Scientist: The target is a bacterial MaoC-like domain-containing protein: MKVIKSVDDALATIGEELGVSRWVDIDQSRIDSFADVTMDHQWIHVDVEKAKAESPYGATIAHGFLTLSLIPGVSKDNYRVENAKMGINYGLNKVRFLSAVTAGSRIRVRSELADATKVADDTVNLTVRHTVEIDGVDKPAAVAELIARFIW

The starting minibinder is: GLTIEEGYEETLGQLEHLAEVLVKALDEGDEQDARDTVEIMQQIIQMKINEYIDDGDPEEAEELGEDLMRAMFQLVADAVEEARRRNQ

Here is the predicted structure of the unmutated complex.
């Protein structure tokens, strides 16, 4: 876990790996809950019997956006910003969905500080590149650059 | 990882399998499952393209995508025709 204490500390950290999270289970109940809240019940996500019989993956799969949406919460294992007054989810740069996450898989997030931009003496934008890894699979599920703004 | 030719063949196999699922959905009159199945085919193609965007020649990744989309449209057209034949 990396601890970032100031704007200068953030700038000095560019290019470093911040951390790797614990494994998180992607079970069917999590997928079903996400389908409900996002109103996306495509059969490959929620129809367990059809997916077992007819999916090219032999199982249901997580929504790509479920994988993306887990990054902020799961990446709390990877780094922390100390003494900030405020942290803002500012936006994203690029997101790539690369492979499907089947129900019953485990994922984890690997985080790297790709860039840091000083916006003011007390304010920095962190561009954090996250790689979502699947247990036992060489190809990542997704790669995403999240932009977080911190004010001290 | 897979060469572009191997990636094409792998993805084509997945599309052919989903084309069979599409025929069944159309034969049963399940329009939502049919639409979902075509959308899944498109998502698989996009994930395959994404695999090669940063690793290889961007033009090759684009050509792969165009070839897979062309194959998908032919498979969908064939599935519609097959479902029509079954409902005679």
């Amino acid at each position: 876990m990396k601890v970032i204490k100031s704007v200068d500390d953030a700038l000095a950290t560019i290019g470093e790996e911040l951390g790797v999270s614990r494994w998180v289970d992607i079970d069917q109940s999590r997928i079903d809950s996400f389908a409900d809240v996002t109103m996306d019940h495509q059969w490959i996500h929620v129809d367990v019997e059809k997916a077992k019989a007819e999916s090219p993956y032999g199982a249901t799969i997580a929504h790509g956006f479920l994988t993306l949406s887990l990054i902020p919460g799961v990446s709390k294992d990877n780094y922390r910003v100390e003494n900030a007054k405020m942290g803002i989810n500012y936006g994203l740069n690029k997101v790539r969905f690369l492979s499907a996450v089947t129900a019953g898989s485990r994922i984890r997030v690997r985080s790297e500080l790709a860039d840091a931009t000083k916006v003011a003496d007390d304010t920095v934008n962190l561009t954090v590149r996250h790689t979502v890894e699947i247990d036992g699979v060489d190809k990542p599920a997704a790669v995403a650059e999240l932009i977080a703004r911190f004010i001290w | 990882g897979l060469t572009i030719e191997e990636g094409y063949e792998e993805t084509l196999g997945q599309l052919e399998h989903l084309a069979e699922v599409l025929v069944k959905a159309l034969d049963e009159g399940d329009e939502q499952d049919a639409r979902d199945t075509v959308e899944i085919m498109q998502q698989i193609i996009q994930m395959k393209i994404n695999e090669y965007i940063d690793d290889g020649d961007p033009e090759e990744a684009e050509e792969l995508g165009e070839d897979l989309m062309r194959a998908m449209f032919q498979l969908v057209a064939d599935a519609v025709e097959e479902a029509r034949r079954r409902n005679q």

Colleague: Everything we say about structures and binding comes from computed predictions rather than measurements.

Scientist: The first trial is p.Met47Leu/p.Glu51Asp. The binder's Met47 rests on target Leu98 and Ser99, and its Glu51 forms a salt bridge with target Lys139. Would this variant be preferred over the starting design?

Colleague: No, the starting design is predicted to bind better and remains the running best. Leu47 meets target Phe97 and Leu98 but leaves Ser99, while Asp51 keeps the bridge. Branched leucine may fit less well than flexible methionine, though the mutations aren't separated.

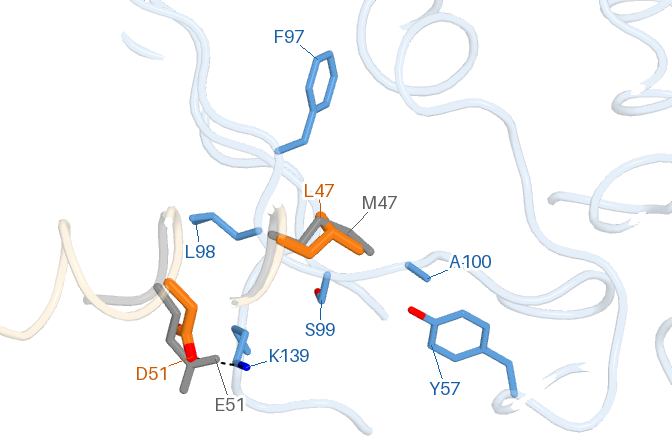
The p.Met47Leu/p.Glu51Asp sites near target Phe97, Leu98, Ser99 and Lys139, with old side chains gray, new ones orange and target residues blue. Only one of the repeated predictions is pictured each time, with dashes for its possible hydrogen bonds; only those that persist from model to model count as bonds in the text.

Scientist: Binder Glu39 hydrogen-bonds to target Gln42, and binder Ile40 lies against target Gln42, Trp43 and Ile44. Is p.Glu39Leu/p.Ile40Ala likely to make the binder stickier?

Colleague: No, it is predicted to be far less sticky. Leu39 touches Gln42 without hydrogen bonding, and Ala40 only grazes target Ile44. Losing a polar contact and hydrophobic bulk together probably outweighs the contacts gained farther along the binder's second helix.

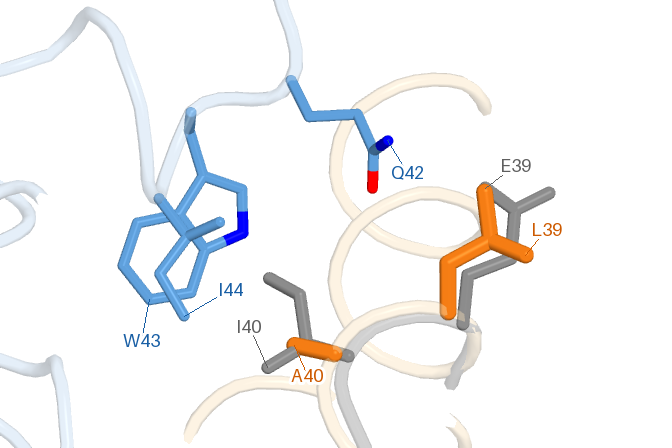
The p.Glu39Leu/p.Ile40Ala sites with target Gln42, Trp43 and Ile44.

Scientist: Binder His17 touches target Glu54 and Pro56, hydrogen-bonding to the former's backbone, and binder Glu51 pairs with target Lys139. Does p.His17Arg/p.Glu51Asp push affinity up or down?

Colleague: Neither direction, the predictions suggest, so the running best stays. Arg17 only brushes Pro56, Asp51 keeps its pairing, and binder Asp54 gains a salt bridge to target Arg96. The histidine's hydrogen bond may be dispensable, or its loss offset.

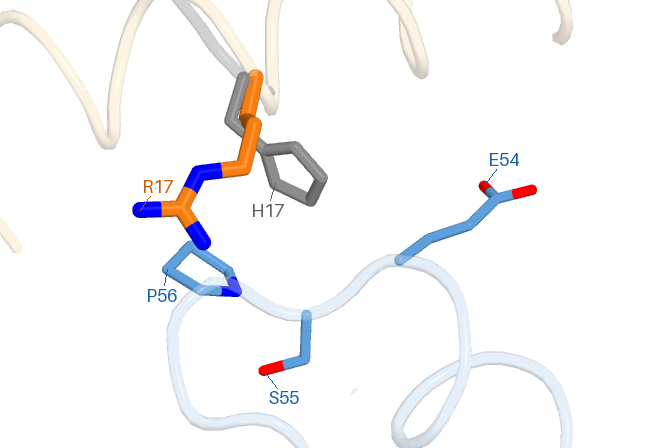
The p.His17Arg site with target Glu54, Ser55 and Pro56.

Scientist: Binder Val21 sits against target Glu54. Binder Asp36 touches target Gln42 and Trp43 and hydrogen-bonds to the Trp43 backbone. Is the effect of p.Val21Asn/p.Asp36Tyr positive, negative or null?

Colleague: Strongly negative for predicted affinity. Asn21 adds a hydrogen bond to the target's Glu54 backbone, but Tyr36 loses the one to Trp43. Binder Thr37 also loses its bond to Trp43, although binder Asp33 gains one. The bulky ring may disturb the fit here.

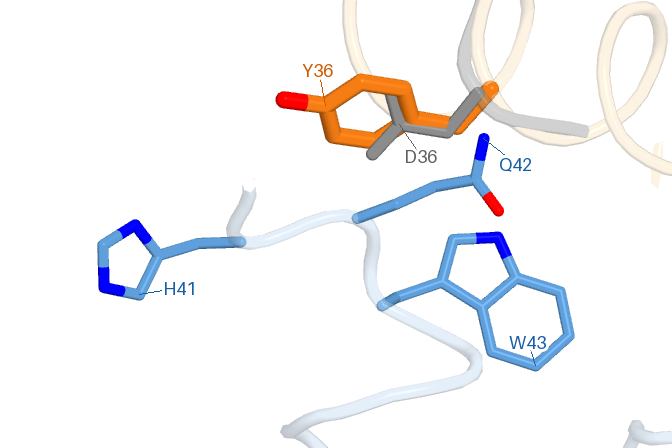
The p.Asp36Tyr site with target His41, Gln42 and Trp43.

Scientist: Binder Gln14, on the first helix, touches target Pro56, and binder Asp36 holds the target's Trp43 backbone. Would p.Gln14Met/p.Asp36Glu make the binder better?

Colleague: Probably, yes. Predicted binding improves, and this becomes the running best. Met14 reaches both Pro56 and target Tyr57, Glu36 keeps the aspartate's contacts, and binder Asp54 pairs with target Arg96. Methionine plausibly suits those rings better than a polar amide does, but either mutation could be responsible.

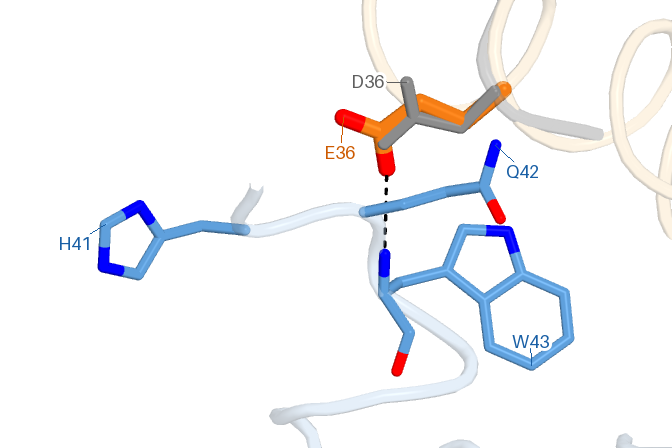
The p.Asp36Glu site with target His41, Gln42 and Trp43.

Scientist: Binder Thr37 hydrogen-bonds to target Trp43. Binder Asn50 lies against target Arg96 and bonds to the Phe97 backbone. Would p.Thr37Glu/p.Asn50Gly be preferred over the running best?

Colleague: No, the running best is predicted to bind far better. Glu37 still bonds to Trp43 and adds a salt bridge to target Lys50, but Gly50 merely skims target Leu98, and binder Ile44 leaves target Tyr57. Glycine removes the link to the target's strand and may also loosen the helix.

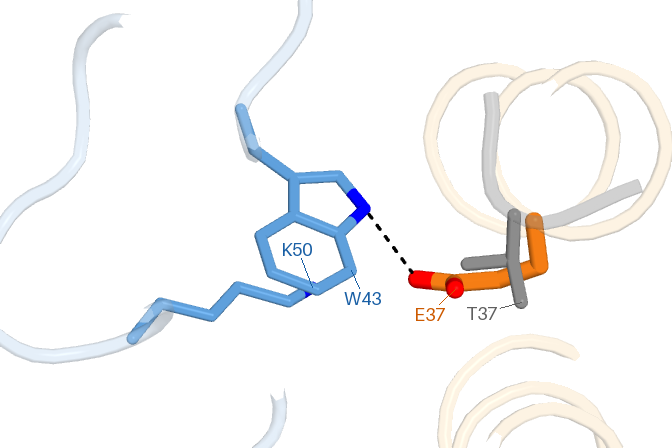
The p.Thr37Glu site with target Trp43 and Lys50.

Scientist: Binder Glu36 bonds to the target's Trp43 backbone, and binder Met47 covers target Leu98 and Ser99. Is p.Glu36Asp/p.Met47Glu likely to make it stickier?

Colleague: No, likely less sticky, by the prediction. Asp36 lacks the backbone bond here, though it made one in the starting design. Glu47 touches target Phe97, Leu98 and Ser99, placing a charge on a largely nonpolar patch, which is probably costly.

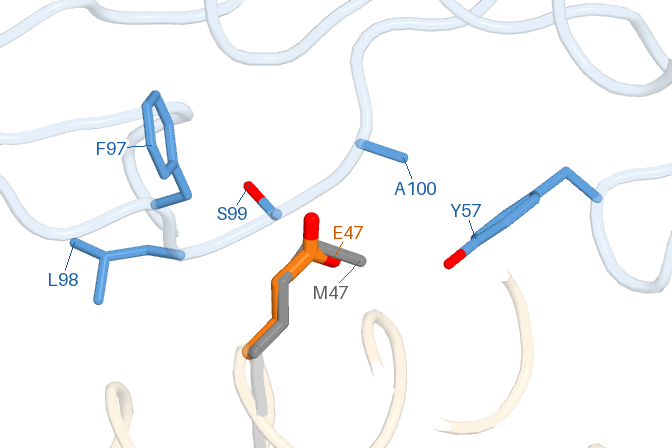
The p.Met47Glu site with target Tyr57, Phe97, Leu98, Ser99 and Ala100.

Scientist: Binder Glu36 and Asn50 bond to the target backbone at Trp43 and Phe97, respectively. What's your view of p.Glu36Arg/p.Asn50His: affinity up or down?

Colleague: Sharply down, as modelled. Arg36 trades Trp43 for a backbone hydrogen bond with target Gln42, and His50 touches target Arg96 without bonding to Phe97. Both original bonds vanish, which probably explains the drop.

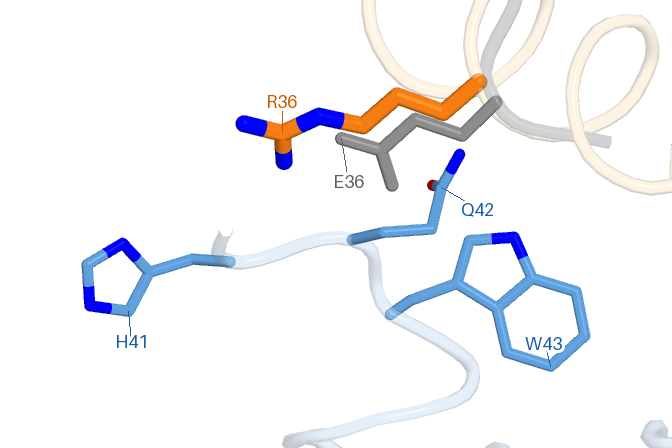
The p.Glu36Arg site with target His41, Gln42 and Trp43.

Scientist: Binder Met14 spans target Pro56 and Tyr57, while binder Glu36 meets target Gln42 and Trp43. Is p.Met14Leu/p.Glu36Ile positive, negative or null for affinity?

Colleague: The computed effect is strongly negative. Leu14 reaches only Pro56, and Ile36 keeps both neighbours but has no side-chain group for hydrogen bonding. Binder Leu18 also leaves Trp43, and binder Ile40 leaves Gln42, suggesting a looser fit across both helices.

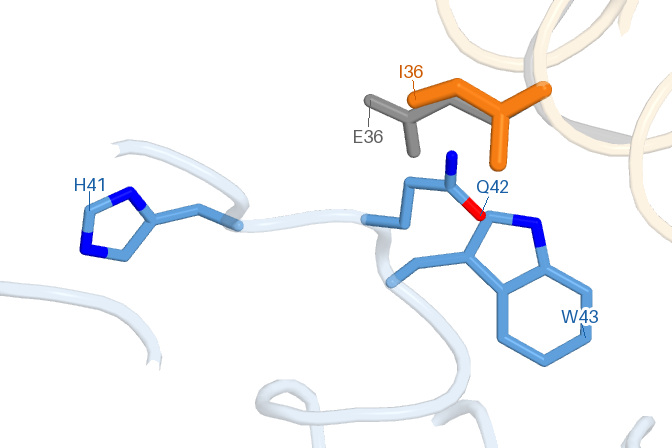
The p.Glu36Ile site with target His41, Gln42 and Trp43.

Scientist: Binder Val21 touches target Glu54, and binder Glu36 offers its carboxylate to the target's Trp43 backbone. Would p.Val21Ile/p.Glu36Gln improve the binder?

Colleague: Probably not; it looks far worse in the prediction. Ile21 adds contact with Trp43 and Gln36 keeps the backbone bond, though binder Asp54 loses its bridge to target Arg96. The contacts hardly explain so large a drop. The charge at 36 may matter, or isoleucine may crowd Trp43.

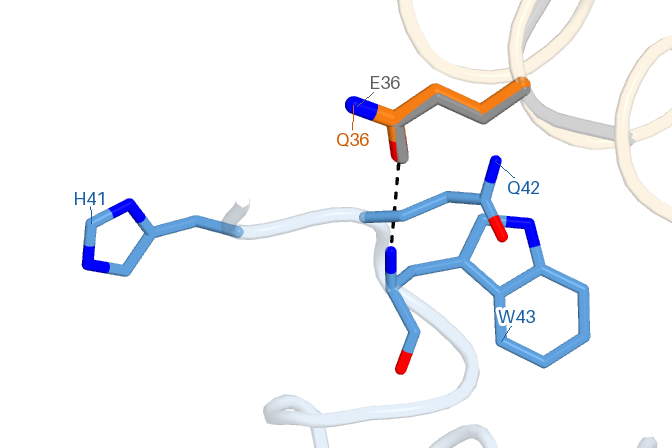
The p.Glu36Gln site with target His41, Gln42 and Trp43.

Scientist: Binder Glu51 and Asp54 form salt bridges with target Lys139 and Arg96, respectively. Would p.Glu51Asp/p.Asp54Glu be preferred for engaging the target?

Colleague: No; neither design is predicted to bind better, so the running best stands. Asp51 keeps its partner. The binder's longer Glu54 pairs with target Lys94 instead and lies along Arg96, Leu98 and Val143. Exchanging one bridge for another may be roughly an even trade.

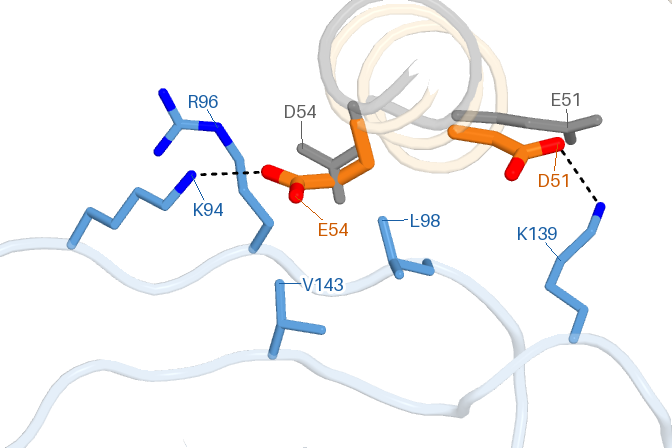
The p.Glu51Asp/p.Asp54Glu sites with target Lys94, Arg96, Leu98, Lys139 and Val143.

Scientist: Binder Gln43 just brushes target Gln42, and binder Asn50 bonds to the target's Phe97 backbone. Is p.Gln43Tyr/p.Asn50Asp likely to add stickiness?

Colleague: No, weaker binding is expected. Tyr43 makes only glancing contacts. Asp50 stays against target Arg96 but loses the Phe97 bond, and binder Asp54 loses its salt bridge. Asparagine can donate a hydrogen bond where aspartate cannot, which may be what this strand needs.

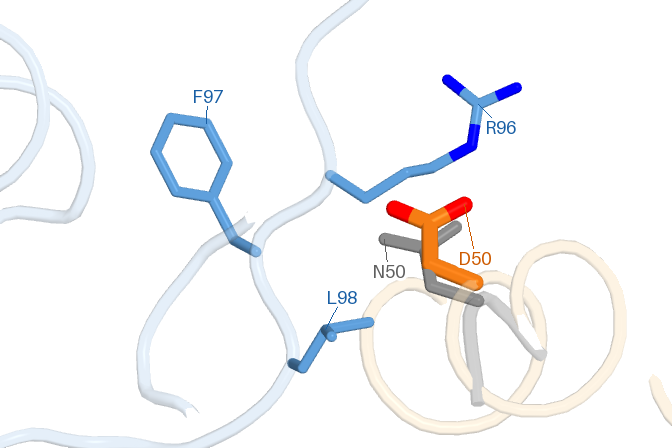
The p.Asn50Asp site with target Arg96, Phe97 and Leu98.

Scientist: Binder His17 touches target Pro56 and bonds to the target's Glu54 backbone, while binder Asp54 pairs with target Arg96. Which way does p.His17Lys/p.Asp54Glu move affinity?

Colleague: Up, in the prediction, and this becomes the running best. Lys17 lies along target Ser55 and Pro56. Binder Glu54 again bridges to target Lys94 and touches Arg96, Leu98 and Val143, while binder Met47 gains target Phe97. Broader packing may be the reason. Since p.Asp54Glu brought no gain alongside p.Glu51Asp, the lysine or the combination may matter.

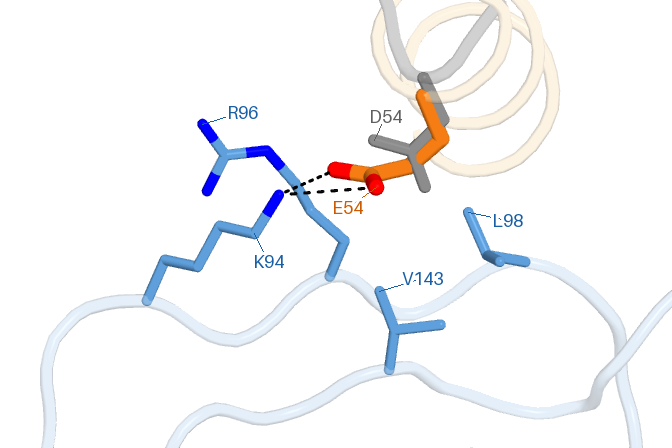
The p.Asp54Glu site with target Lys94, Arg96, Leu98 and Val143.

Scientist: Binder Lys24 forms a salt bridge with target Glu54, and binder Thr37 hydrogen-bonds to target Trp43. Is the effect of p.Lys24Asp/p.Thr37Ile positive, negative or null?

Colleague: Negative, with a large predicted loss. Asp24 has no lasting contact and puts an acid where the target presents one too. Ile37 touches Trp43 but lacks threonine's hydroxyl. Either lost polar interaction could be responsible.

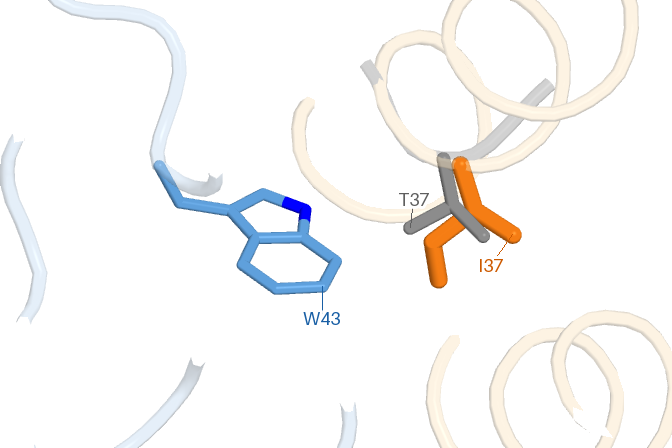
The p.Thr37Ile site with target Trp43.

Scientist: Neither Gly7 nor Tyr52 of the binder stays in contact with the target. Would p.Gly7Ala/p.Tyr52Phe make it better?

Colleague: Probably not; predicted binding looks unchanged, and neither mutation is kept. The new residues don't engage the target either. Alanine generally favors helices more than glycine does, but no benefit shows here.

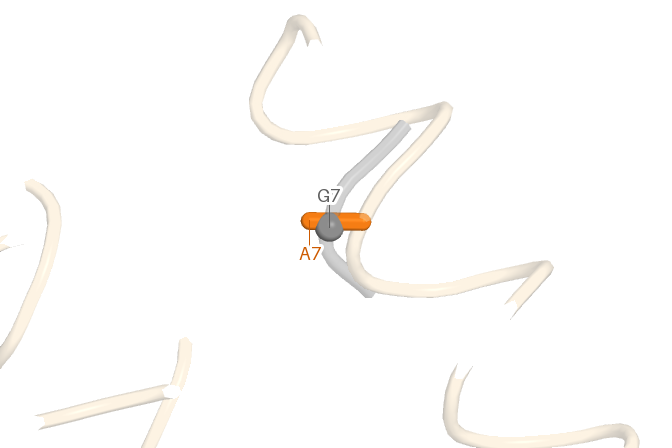
The p.Gly7Ala site, with no target residue near enough to draw.

Scientist: Binder Lys48 sits near the like-charged target Lys139, which pairs with binder Glu51. Would p.Lys48Ala/p.Glu51Gln be preferred over the running best?

Colleague: No; they are predicted to bind about equally, so the running best stays. Ala48 makes no steady contact, and Gln51 turns to target Leu98, hydrogen-bonding to its backbone. That bond and the relieved repulsion may balance the lost salt bridge.

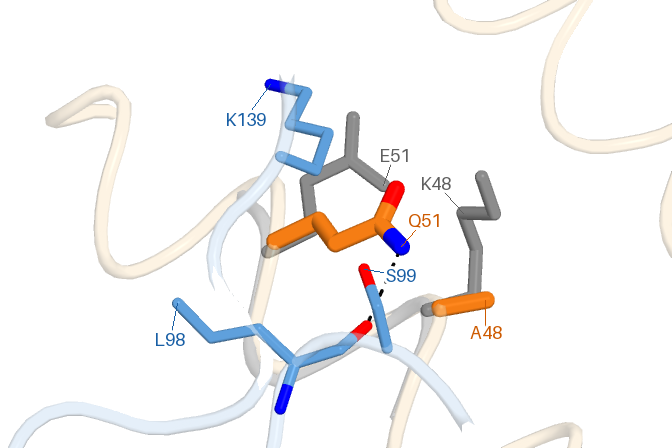
The p.Lys48Ala/p.Glu51Gln sites with target Leu98, Ser99 and Lys139.

Scientist: Binder Lys17 lies on target Ser55 and Pro56, and binder Glu36 bonds to the target's Trp43 backbone. Is p.Lys17Leu/p.Glu36Arg likely to be stickier?

Colleague: No, it's expected to be much less sticky. Leu17 retains only Pro56, and Arg36 again abandons Trp43 for target Gln42. Both variants carrying Arg36 fare badly, which casts suspicion on the charge reversal without isolating it.

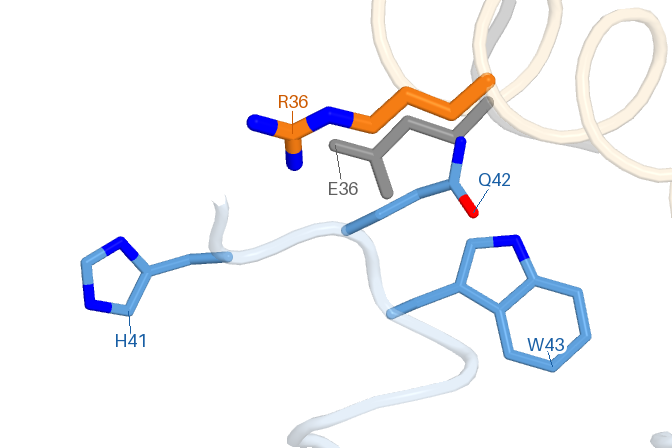
The p.Glu36Arg site beside target His41, Gln42 and Trp43.

Scientist: Binder Leu18 contacts target Trp43 and Pro56, and binder Thr37 hydrogen-bonds to that same tryptophan. Does p.Leu18Phe/p.Thr37Ile send affinity up or down?

Colleague: Steeply down, as computed. Phe18 leaves Trp43 and lies against target Ile44, Pro56 and Tyr57, while Ile37 again lacks the hydrogen bond. Binder Ile40 loses target Gln42, and binder Ile44 loses Tyr57, so the larger ring may be displacing its neighbours.

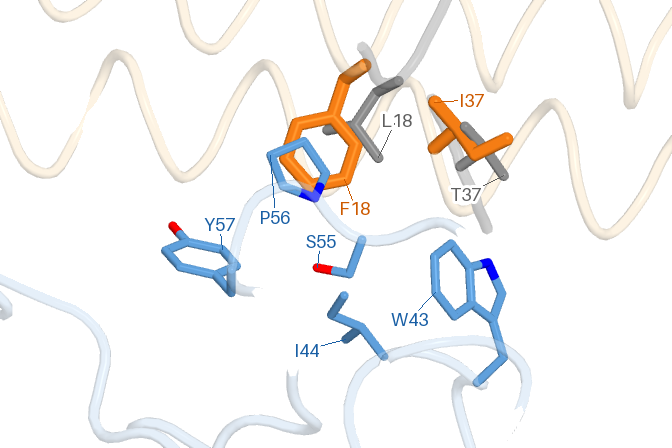
The p.Leu18Phe/p.Thr37Ile sites with target Trp43, Ile44, Ser55, Pro56 and Tyr57.

Scientist: Which design comes out best overall?

Colleague: The one carrying p.Gln14Met/p.His17Lys/p.Asp36Glu/p.Asp54Glu. It is predicted to bind better than the start, with a confidently modelled interface: GLTIEEGYEETLGMLEKLAEVLVKALDEGDEQDARETVEIMQQIIQMKINEYIEDGDPEEAEELGEDLMRAMFQLVADAVEEARRRNQ

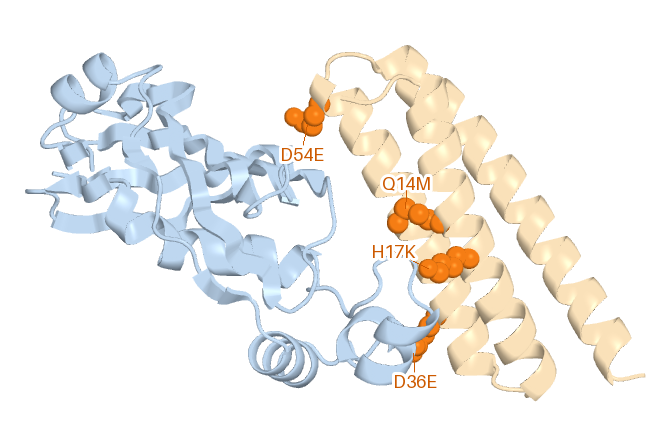
The whole final complex, with the target pale blue, the binder pale orange and side chains that differ from the start as orange spheres.

Scientist: So what does this target want from a binder?

Colleague: With mutations always paired, individual preferences are inferences. Around target Gln42 and Trp43, the predictions favor an acid at binder position 36, hydrogen bonding from Thr37 and Glu39, and hydrophobic bulk from Leu18 and Ile40. Along target Glu54 to Tyr57, they favor long, flexible Met14 and Lys17, compact Val21, and a positive charge at 24. At target Lys94 to Ser99, they favor nonpolar Met47, Asn50 bonding to the backbone, and an acid at 54, glutamate in the best design.

Binder positions 7, 48, 51 and 52 appear more tolerant. The predictions argue against removing the acid at 36, shrinking Ile40, enlarging Leu18, putting an acid at 24 or 47, or giving up the hydrogen bonds at 37 and 50.